Client: A lone tryptophan sits on the sheet of my target, small ribosomal subunit protein bS6. What does an antibody Fv need to fit that face?

The target sequence is: MRKYEMMVIIDPELKEEEIKNNIEKLKGIINKNEKGKIESIDEWGKRELAYEIKRKREGYYVIYYFESEPEILEDLKKELRLNKSFLRGLIVRR

The starting Fv is: VH: QITLKESGPTLVKPTQTLTLTCTVSGFSAKNAIIHWIRQPPGKALEWLGVIITPENFNYNAAFMSRLTITKDNSKNQVVLTMNNMDPVDTATYYCARFLIDVFAFAYWGQGTLVTVSS VL: DIQMTQSPSSLSASVGDRVTITCKASQDIEDELAWYQQKPGKAPKLLIYDADTRFTGVPDRFSGSGYGTDFTFTISSLQPEDIATYFCQQNDSYPFTFGQGTKLEIK

Computed backbone of the complex, before any changes:
Amino acid sequence: MRKYEMMVIIDPELKEEEIKNNIEKLKGIINKNEKGKIESIDEWGKRELAYEIKRKREGYYVIYYFESEPEILEDLKKELRLNKSFLRGLIVRR
Amino acid sequence: QITLKESGPTLVKPTQTLTLTCTVSGFSAKNAIIHWIRQPPGKALEWLGVIITPENFNYNAAFMSRLTITKDNSKNQVVLTMNNMDPVDTATYYCARFLIDVFAFAYWGQGTLVTVSS
Amino acid sequence: DIQMTQSPSSLSASVGDRVTITCKASQDIEDELAWYQQKPGKAPKLLIYDADTRFTGVPDRFSGSGYGTDFTFTISSLQPEDIATYFCQQNDSYPFTFGQGTKLEIK
Repeated sequence: MRKYEMMVIIDPELKEEEIKNNIEKLKGIINKNEKGKIESIDEWGKRELAYEIKRKREGYYVIYYFESEPEILEDLKKELRLNKSFLRGLIVRR
Repeated sequence: QITLKESGPTLVKPTQTLTLTCTVSGFSAKNAIIHWIRQPPGKALEWLGVIITPENFNYNAAFMSRLTITKDNSKNQVVLTMNNMDPVDTATYYCARFLIDVFAFAYWGQGTLVTVSS
Repeated sequence: DIQMTQSPSSLSASVGDRVTITCKASQDIEDELAWYQQKPGKAPKLLIYDADTRFTGVPDRFSGSGYGTDFTFTISSLQPEDIATYFCQQNDSYPFTFGQGTKLEIK
């Protein structure tokens, strides 16, 4: 397994419950079939964006630190691309 | 106004330890991703490392044995410590803020030139 | 580590010319590439992120393109204030790595 950081910005206009559901959705993908392991998660929460993105001035910031098999990255990238609740997503190999 | 400023000694002797402080203003260091990057005279920039939390940091393997980056949120500061300095470590040292919003180094300090010589 | 190979290392052009600089990554970095401008004695300035997106306040004569390993930075009509060194940077993997730079001069 390799180590990664995933940095995401979630739509801050979602209800708190929906934000939590999206956080858990990414956790579930990482933990799928024991092919990944969460090391920690930093929920920075709602923060003012440095720049307006898609007419939004705030974002809900979350940073995941995890290990996984490579196939998990494809699942994460697919979720980040298709789920409109995620405004930004970046995965960096540690 | 968002600013970063590097401070510390401009001249160190070989084998000495360098300590540089990045003081940030206009935002909180607590929720910012601050990296250290250096540029030897006339050469490409070299990434040194980042600290996000005490548990989550990454150092360039080339410097990892002598490099420490710490974050003092109460002082709004990020500190670089580099042991066993050598003349090849002469460079301009920058701290820079990596923005998740754009996934790039959007804000840089002015840099401080550190000369390592006898 | 991902090597970023930039060309040319220097070039000289006239005001109004189209200028093109290339950057090649040693492995697939998708669009995780930024371009910076650095004037002598100054810190770098972000111009382009995500390979093709201009940072806030950057004039539209600056553009970028590419995906995977091959990237291009273009100044569509060179201006006198564009004298600088330009370089690319990948943020796909630690350590983040930078191109050697292209020194641009006005003749």

Consultant: Every structure and outcome here is predicted by modeling the complex, and none is measured. H: and L: mark the binder's heavy and light chains, and unprefixed residues are the target's. Numbering runs sequentially along each chain, without an antibody scheme.

The tryptophan, Trp44, lies on a face with hydrophobic Met7, Ile9, Leu90 and Val92, charged Glu5, Arg47, Arg88 and Arg93, and a loop carrying Tyr51.

Client: H:Ala32 in CDR-H1 only grazes Trp44. What does H:A32S do?

Consultant: It is expected to enhance affinity and is carried forward. Serine still only grazes Trp44, while elsewhere L:Asp92 gains a salt bridge to Arg93. The local contacts do not explain the improvement.

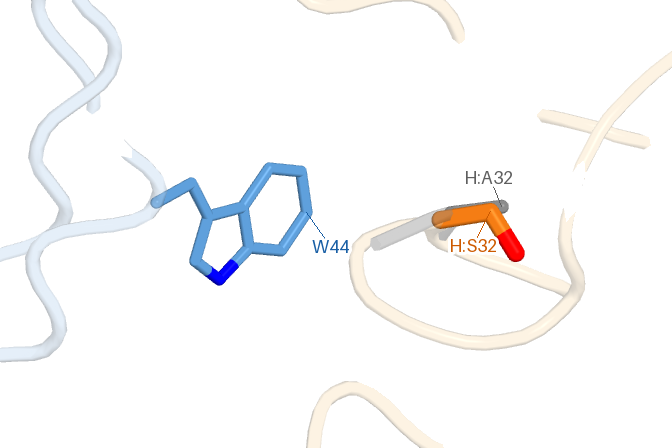
H:A32S beside Trp44, with the old side chain gray, the new one orange and the target blue. Only one of the repeated predictions is pictured each time, with dashes for its possible hydrogen bonds; the description keeps to bonds found in a majority of the models.

Client: H:Asn58 in CDR-H2 hydrogen-bonds to Glu5. What about H:N58A?

Consultant: Predicted affinity hardly moves, so asparagine stays. Alanine loses the bond and just brushes Arg94, and L:Phe55 and L:Thr56 leave Tyr51. A new hydrogen bond from the H:Phe57 backbone to Arg94 may compensate.

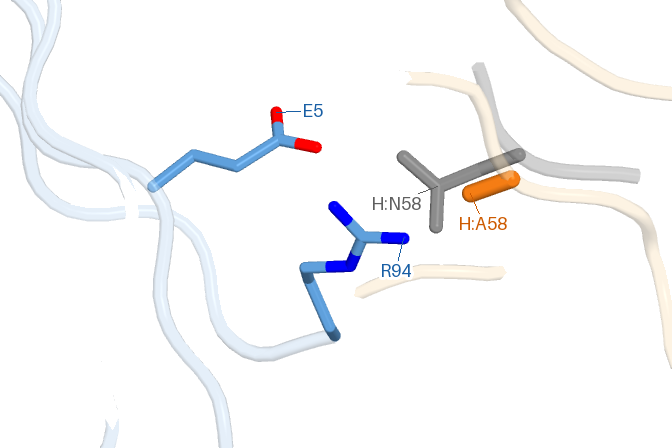
H:N58A with Glu5 and Arg94.

Client: And H:N58Q, which offers Glu5 the same amide on a longer arm?

Consultant: That is expected to reduce affinity sharply and is discarded. The mutant has no reliable modeled placement, so its contacts are unknown. Since alanine is tolerated, the extra length is a likelier problem than a missing bond.

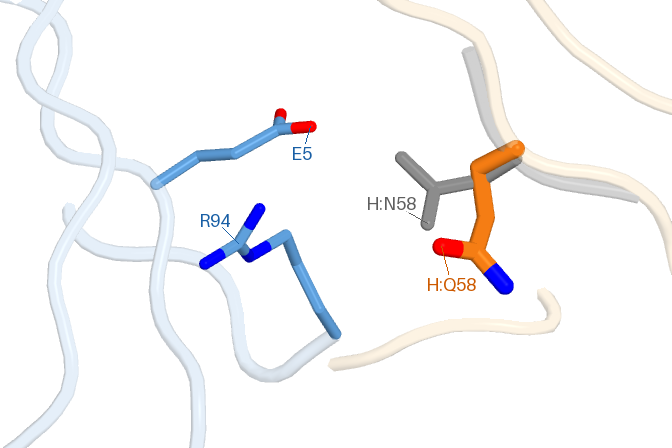
H:N58Q laid onto the earlier design's pose, near Glu5 and Arg94.

Client: Take H:Y107H + L:Y94L. H:Tyr107 in CDR-H3 skims Tyr51. L:Tyr94 in CDR-L3 hydrogen-bonds to Glu5, lies against it, Val92 and Arg94, and pairs backbones with Arg93.

Consultant: A large drop in affinity is expected, and neither edit is kept. No dependable complex emerges. Leucine lacks the ring and the hydroxyl that reaches Glu5, which makes it the natural suspect, but the edits are not separated.

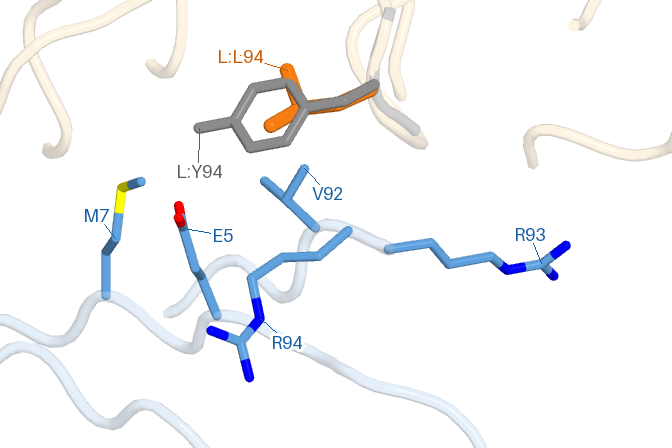
L:Y94L overlaid on the earlier pose, with Glu5, Met7, Val92, Arg93 and Arg94.

Client: How does H:I100V + L:Q27W fare? H:Ile100 in CDR-H3 nestles among Met7, Ile9, Tyr61 and Ile63, while L:Gln27 in CDR-L1 has no lasting contact.

Consultant: Expected affinity is about the same, and the best design so far stands. The shorter valine loses Ile63 but keeps the rest, H:Ile52 picks up Trp44, and L:Trp27 stays unengaged. This patch seems to tolerate a slightly smaller hydrophobic residue.

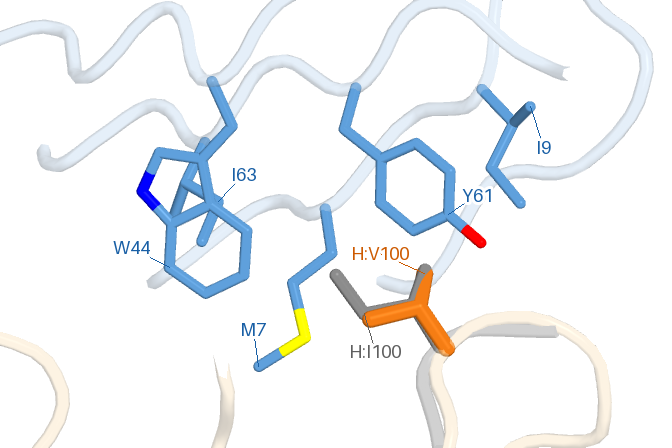
H:I100V among Met7, Ile9, Trp44, Tyr61 and Ile63.

Client: What of H:F98P + L:Y94A? H:Phe98 in CDR-H3 rests on Leu90, and L:Tyr94 spans Glu5 and Val92 through Arg94.

Consultant: The pair is expected to reduce affinity greatly and is dropped. Its position on the target is uncertain. Both edits remove an aromatic contact, and proline may also distort the loop, so either could be responsible.

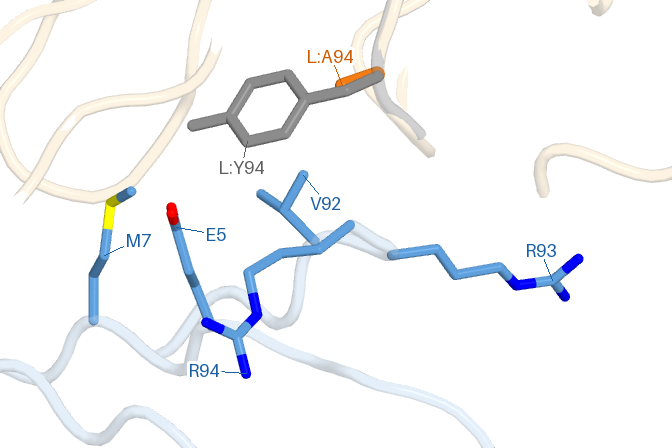
L:Y94A placed on the earlier pose, beside Glu5, Met7, Val92, Arg93 and Arg94.

Client: Consider H:V102W + H:Y107E + L:E30D. H:Val102 in CDR-H3 lightly touches Tyr51 and Arg88, H:Tyr107 skims Tyr51, and L:Glu30 in CDR-L1 forms a salt bridge with Lys77 on a helix.

Consultant: No real change in affinity is predicted, so none is adopted. H:Trp102 settles against Tyr51, but H:Glu107 and L:Phe55 lose it, and L:Asp30 keeps the bridge. The mutant may simply trade one Tyr51 partner for another.

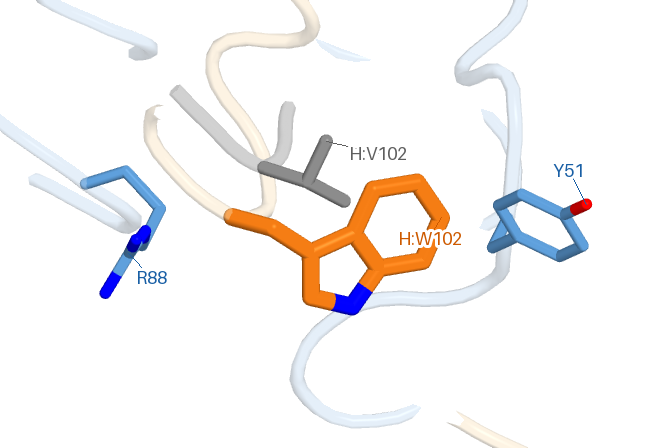
H:V102W with Tyr51 and Arg88.

Client: And H:F103N + L:D92E? H:Phe103 in CDR-H3 covers Arg88, Gly89 and Leu90. L:Asp92 in CDR-L3 holds Arg93 by a salt bridge and a bond between backbones.

Consultant: Together they are expected to enhance affinity, and both are kept. H:Asn103 retains only Leu90, and L:Glu92 only the backbone bond. H:Ile52 gains Trp44 and H:Ile100 swaps Ile63 for Leu90, while H:Ile33 loses Met7 and H:Asp101 loses its bond to Tyr61. Removing the ring may let CDR-H3 reseat, though neither edit can be credited alone.

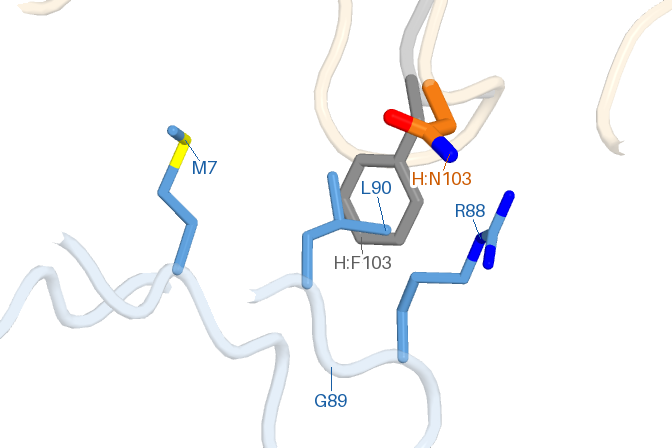
H:F103N near Met7, Arg88, Gly89 and Leu90.

Client: What happens with H:S32D + H:I33V + L:D50G? In CDR-H1, H:Ser32 grazes Trp44 and H:Ile33 presses against it. L:Asp50 in CDR-L2 forms a salt bridge with Arg88.

Consultant: Affinity is expected to fall steeply, so the mutant is set aside. H:Asp32 gains a bridge to Arg47 and H:Val33 touches Met7 and Trp44, but L:Gly50 abandons Arg88 and H:Ile100 loses Leu90. Arg88 may need its acidic partner more than Arg47 benefits from one.

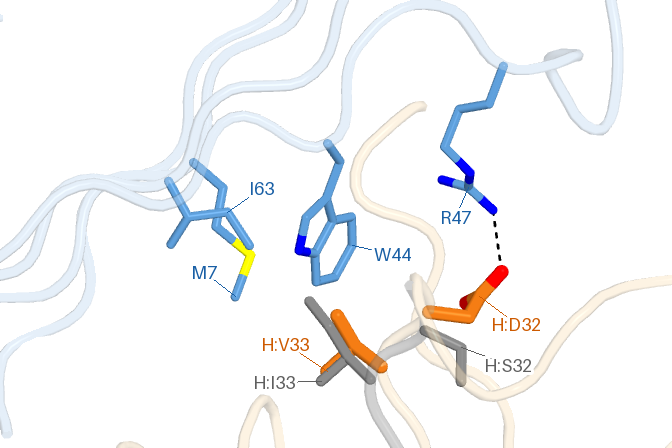
H:S32D and H:I33V with Met7, Trp44, Arg47 and Ile63.

Client: H:Asn31 in CDR-H1 lies against Trp44 and Arg47. What does H:N31Y give?

Consultant: This edit is expected to enhance affinity and joins the best design so far. Tyrosine has the same partners. Its broad ring probably covers the flat indole and guanidinium groups better than a small amide can.

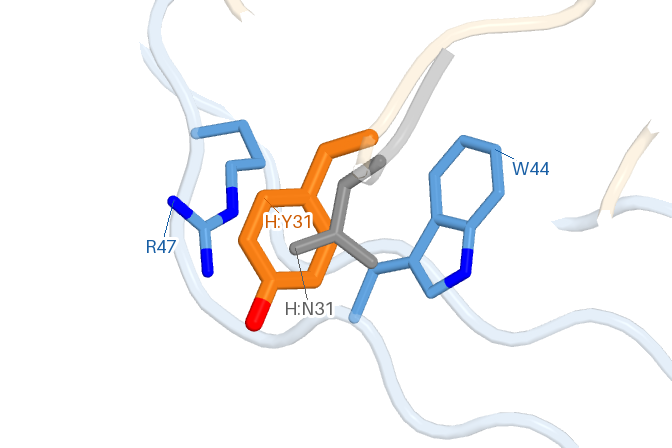
H:N31Y beside Trp44 and Arg47.

Client: How about H:L99D + H:D101V + L:S93A? In CDR-H3, H:Leu99 touches Ala50, while H:Asp101 hydrogen-bonds to the Ala50 backbone and, through its own backbone, to Arg88. L:Ser93 in CDR-L3 leans on Arg93.

Consultant: Enhanced affinity is expected, and all three go forward. H:Asp99 lies against Tyr51, H:Val101 meets Ile53 while keeping the Arg88 bond, and L:Ala93 stays on Arg93. The H:Ile100 backbone now bonds to Arg88 too, H:Ala106 reaches Tyr51, and H:Ile33 regains Met7. Valine plausibly suits Ile53's greasy surroundings better than a charge, but its share is not isolated.

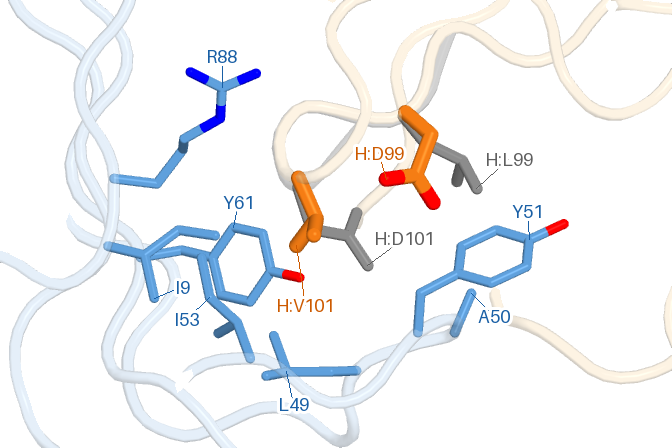
H:L99D and H:D101V with target residues including Ala50, Tyr51, Ile53 and Arg88.

Client: Then H:S32Y + H:D99G + H:Y107M? H:Ser32 grazes Trp44. The other two sit against Tyr51, with H:Tyr107 now hydrogen-bonding to it.

Consultant: These are expected to reduce affinity substantially and are not retained. H:Tyr32 finds no stable partner, H:Gly99 merely brushes Leu90, H:Met107 scarcely reaches Tyr51, and H:Phe98 loses Leu90. A looser hold on Tyr51 and a more flexible CDR-H3 could both contribute.

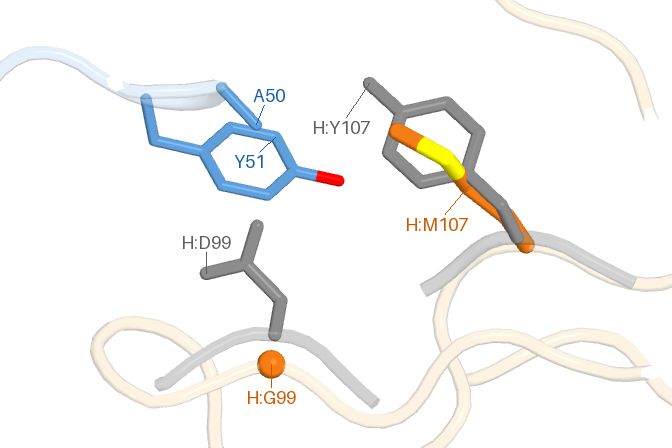
H:D99G and H:Y107M near Ala50 and Tyr51.

Client: L:Glu30 bridges to Lys77 but also sits near the like-charged Glu74. What does L:E30D do alone?

Consultant: It leaves expected affinity essentially unchanged, so glutamate remains. Aspartate keeps the bridge and avoids Glu74, while H:Ile33 loses Met7. Either acid seems adequate.

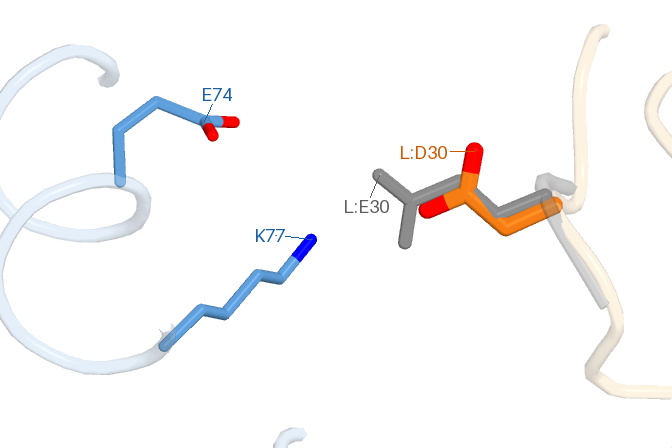
L:E30D with Glu74 and Lys77.

Client: H:Tyr107 both touches and hydrogen-bonds to Tyr51. What about H:Y107W?

Consultant: Predicted affinity holds level, and tyrosine stays. Tryptophan gives up the bond but covers Ala50 as well as Tyr51, and H:Ile33 slips off Met7. Broader contact may offset the lost bond.

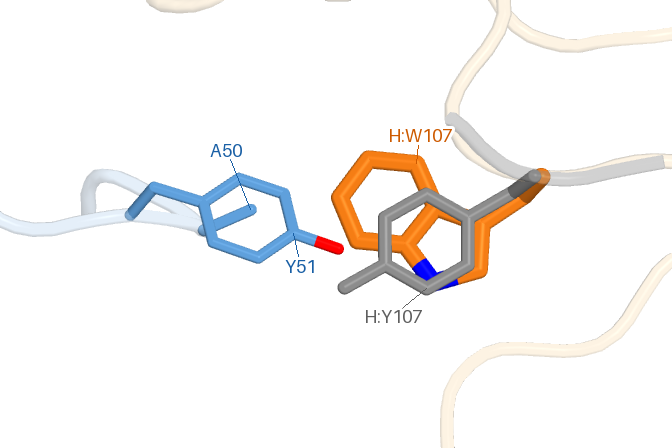
H:Y107W beside Ala50 and Tyr51.

Client: And H:A29L + L:N91L? H:Ala29 in CDR-H1 has no persistent contact, and L:Asn91 in CDR-L3 only just reaches Val92.

Consultant: Affinity is expected to be similar, and neither is taken up. H:Phe98 gains Met7, but the leucines engage the target no more than their predecessors, which probably explains the indifference.

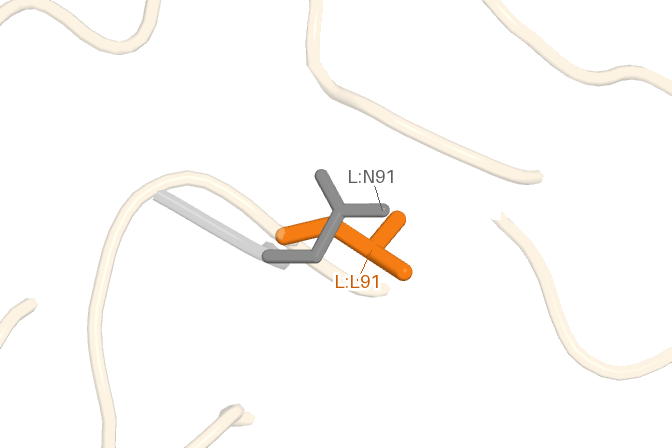
L:N91L, with no target residue close enough to draw.

Client: H:Tyr31 lies against Trp44 and Arg47. What follows from H:Y31G?

Consultant: It is expected to reduce affinity severely, so tyrosine is retained. Glycine hardly reaches either partner, H:Phe98 loses Leu90, and H:Ala106 loses Tyr51. Those distant losses suggest that the side chain helps seat the whole heavy chain.

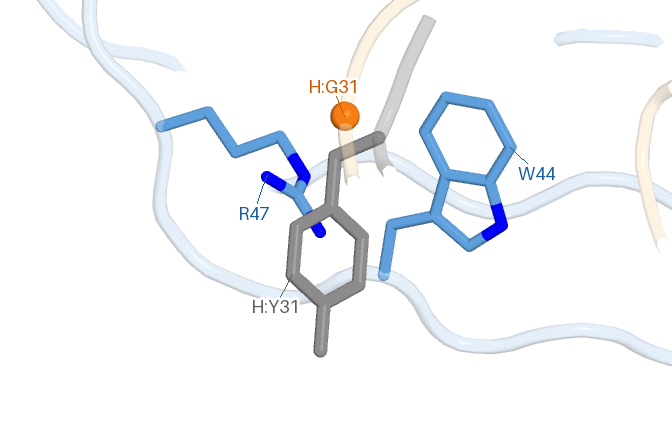
H:Y31G with Trp44 and Arg47.

Client: What about H:Y31L + H:V101L + H:V102Y? H:Tyr31 covers Trp44 and Arg47, H:Val101 touches Ile53 and bonds through its backbone to Arg88, and H:Val102 now rests on Tyr51.

Consultant: Much lower affinity is expected, and the best design so far stands. H:Leu31 keeps both partners and adds a backbone bond to Arg47. H:Leu101 keeps Arg88 but shifts from Ile53 to Ile9, H:Tyr102 only grazes Arg88, H:Asp99 and H:Ala106 leave Tyr51, and H:Ile33 leaves Met7. Extra bulk may push CDR-H3 off the target's loop, though losing the H:Tyr31 ring could also matter.

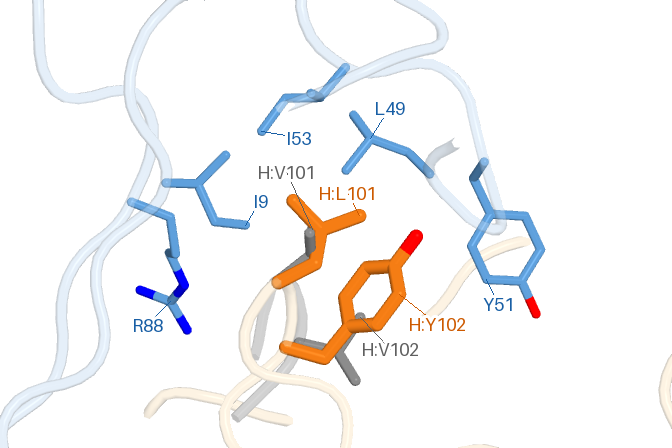
H:V101L and H:V102Y with Ile9, Leu49, Tyr51, Ile53 and Arg88.

Client: Which design is best overall?

Consultant: The one carrying H:N31Y + H:A32S + H:L99D + H:D101V + H:F103N + L:D92E + L:S93A, which together are expected to enhance affinity greatly over the start. Its modeled interface is confident, and there L:Glu92 also forms a salt bridge with Arg93.

Its sequence is: VH: QITLKESGPTLVKPTQTLTLTCTVSGFSAKYSIIHWIRQPPGKALEWLGVIITPENFNYNAAFMSRLTITKDNSKNQVVLTMNNMDPVDTATYYCARFDIVVNAFAYWGQGTLVTVSS VL: DIQMTQSPSSLSASVGDRVTITCKASQDIEDELAWYQQKPGKAPKLLIYDADTRFTGVPDRFSGSGYGTDFTFTISSLQPEDIATYFCQQNEAYPFTFGQGTKLEIK

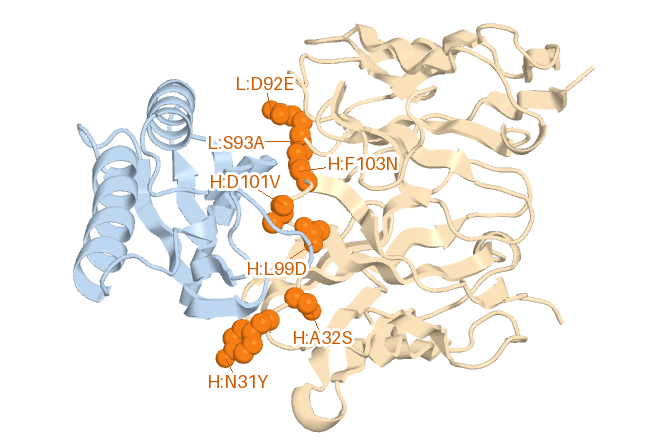
The whole final complex, with the target pale blue, the binder pale orange and side chains that differ from the start as orange spheres.

Client: So what does this target want from a binder?

Consultant: The predictions favor a hydrophobic center with specific polar partners around it. The clearest single-edit evidence supports an aromatic ring, H:Tyr31, against Trp44 and Arg47, with small H:Ser32 beside it. H:Ile33, H:Phe98 and H:Ile100 cover the sheet around Met7, Ile9 and Leu90.

Combined edits suggest, less firmly, compact valines at H:101 and H:102 facing Ile53 and Tyr51, with H:Asp99 and an aromatic H:107 also holding Tyr51. They likewise favor H:Asn103 alongside L:Glu92, an acid at L:50 for Arg88, and L:Tyr94 spanning Glu5 and the target's final strand. Either acid serves at L:30 opposite Lys77.

The predictions argue against glycine at H:31 and glutamine at H:58. They also disfavor combinations that remove L:Tyr94 or L:Asp50, put proline or glycine early in CDR-H3, or enlarge its two valines. Hydrophobic bulk that never reaches the target brings no expected gain.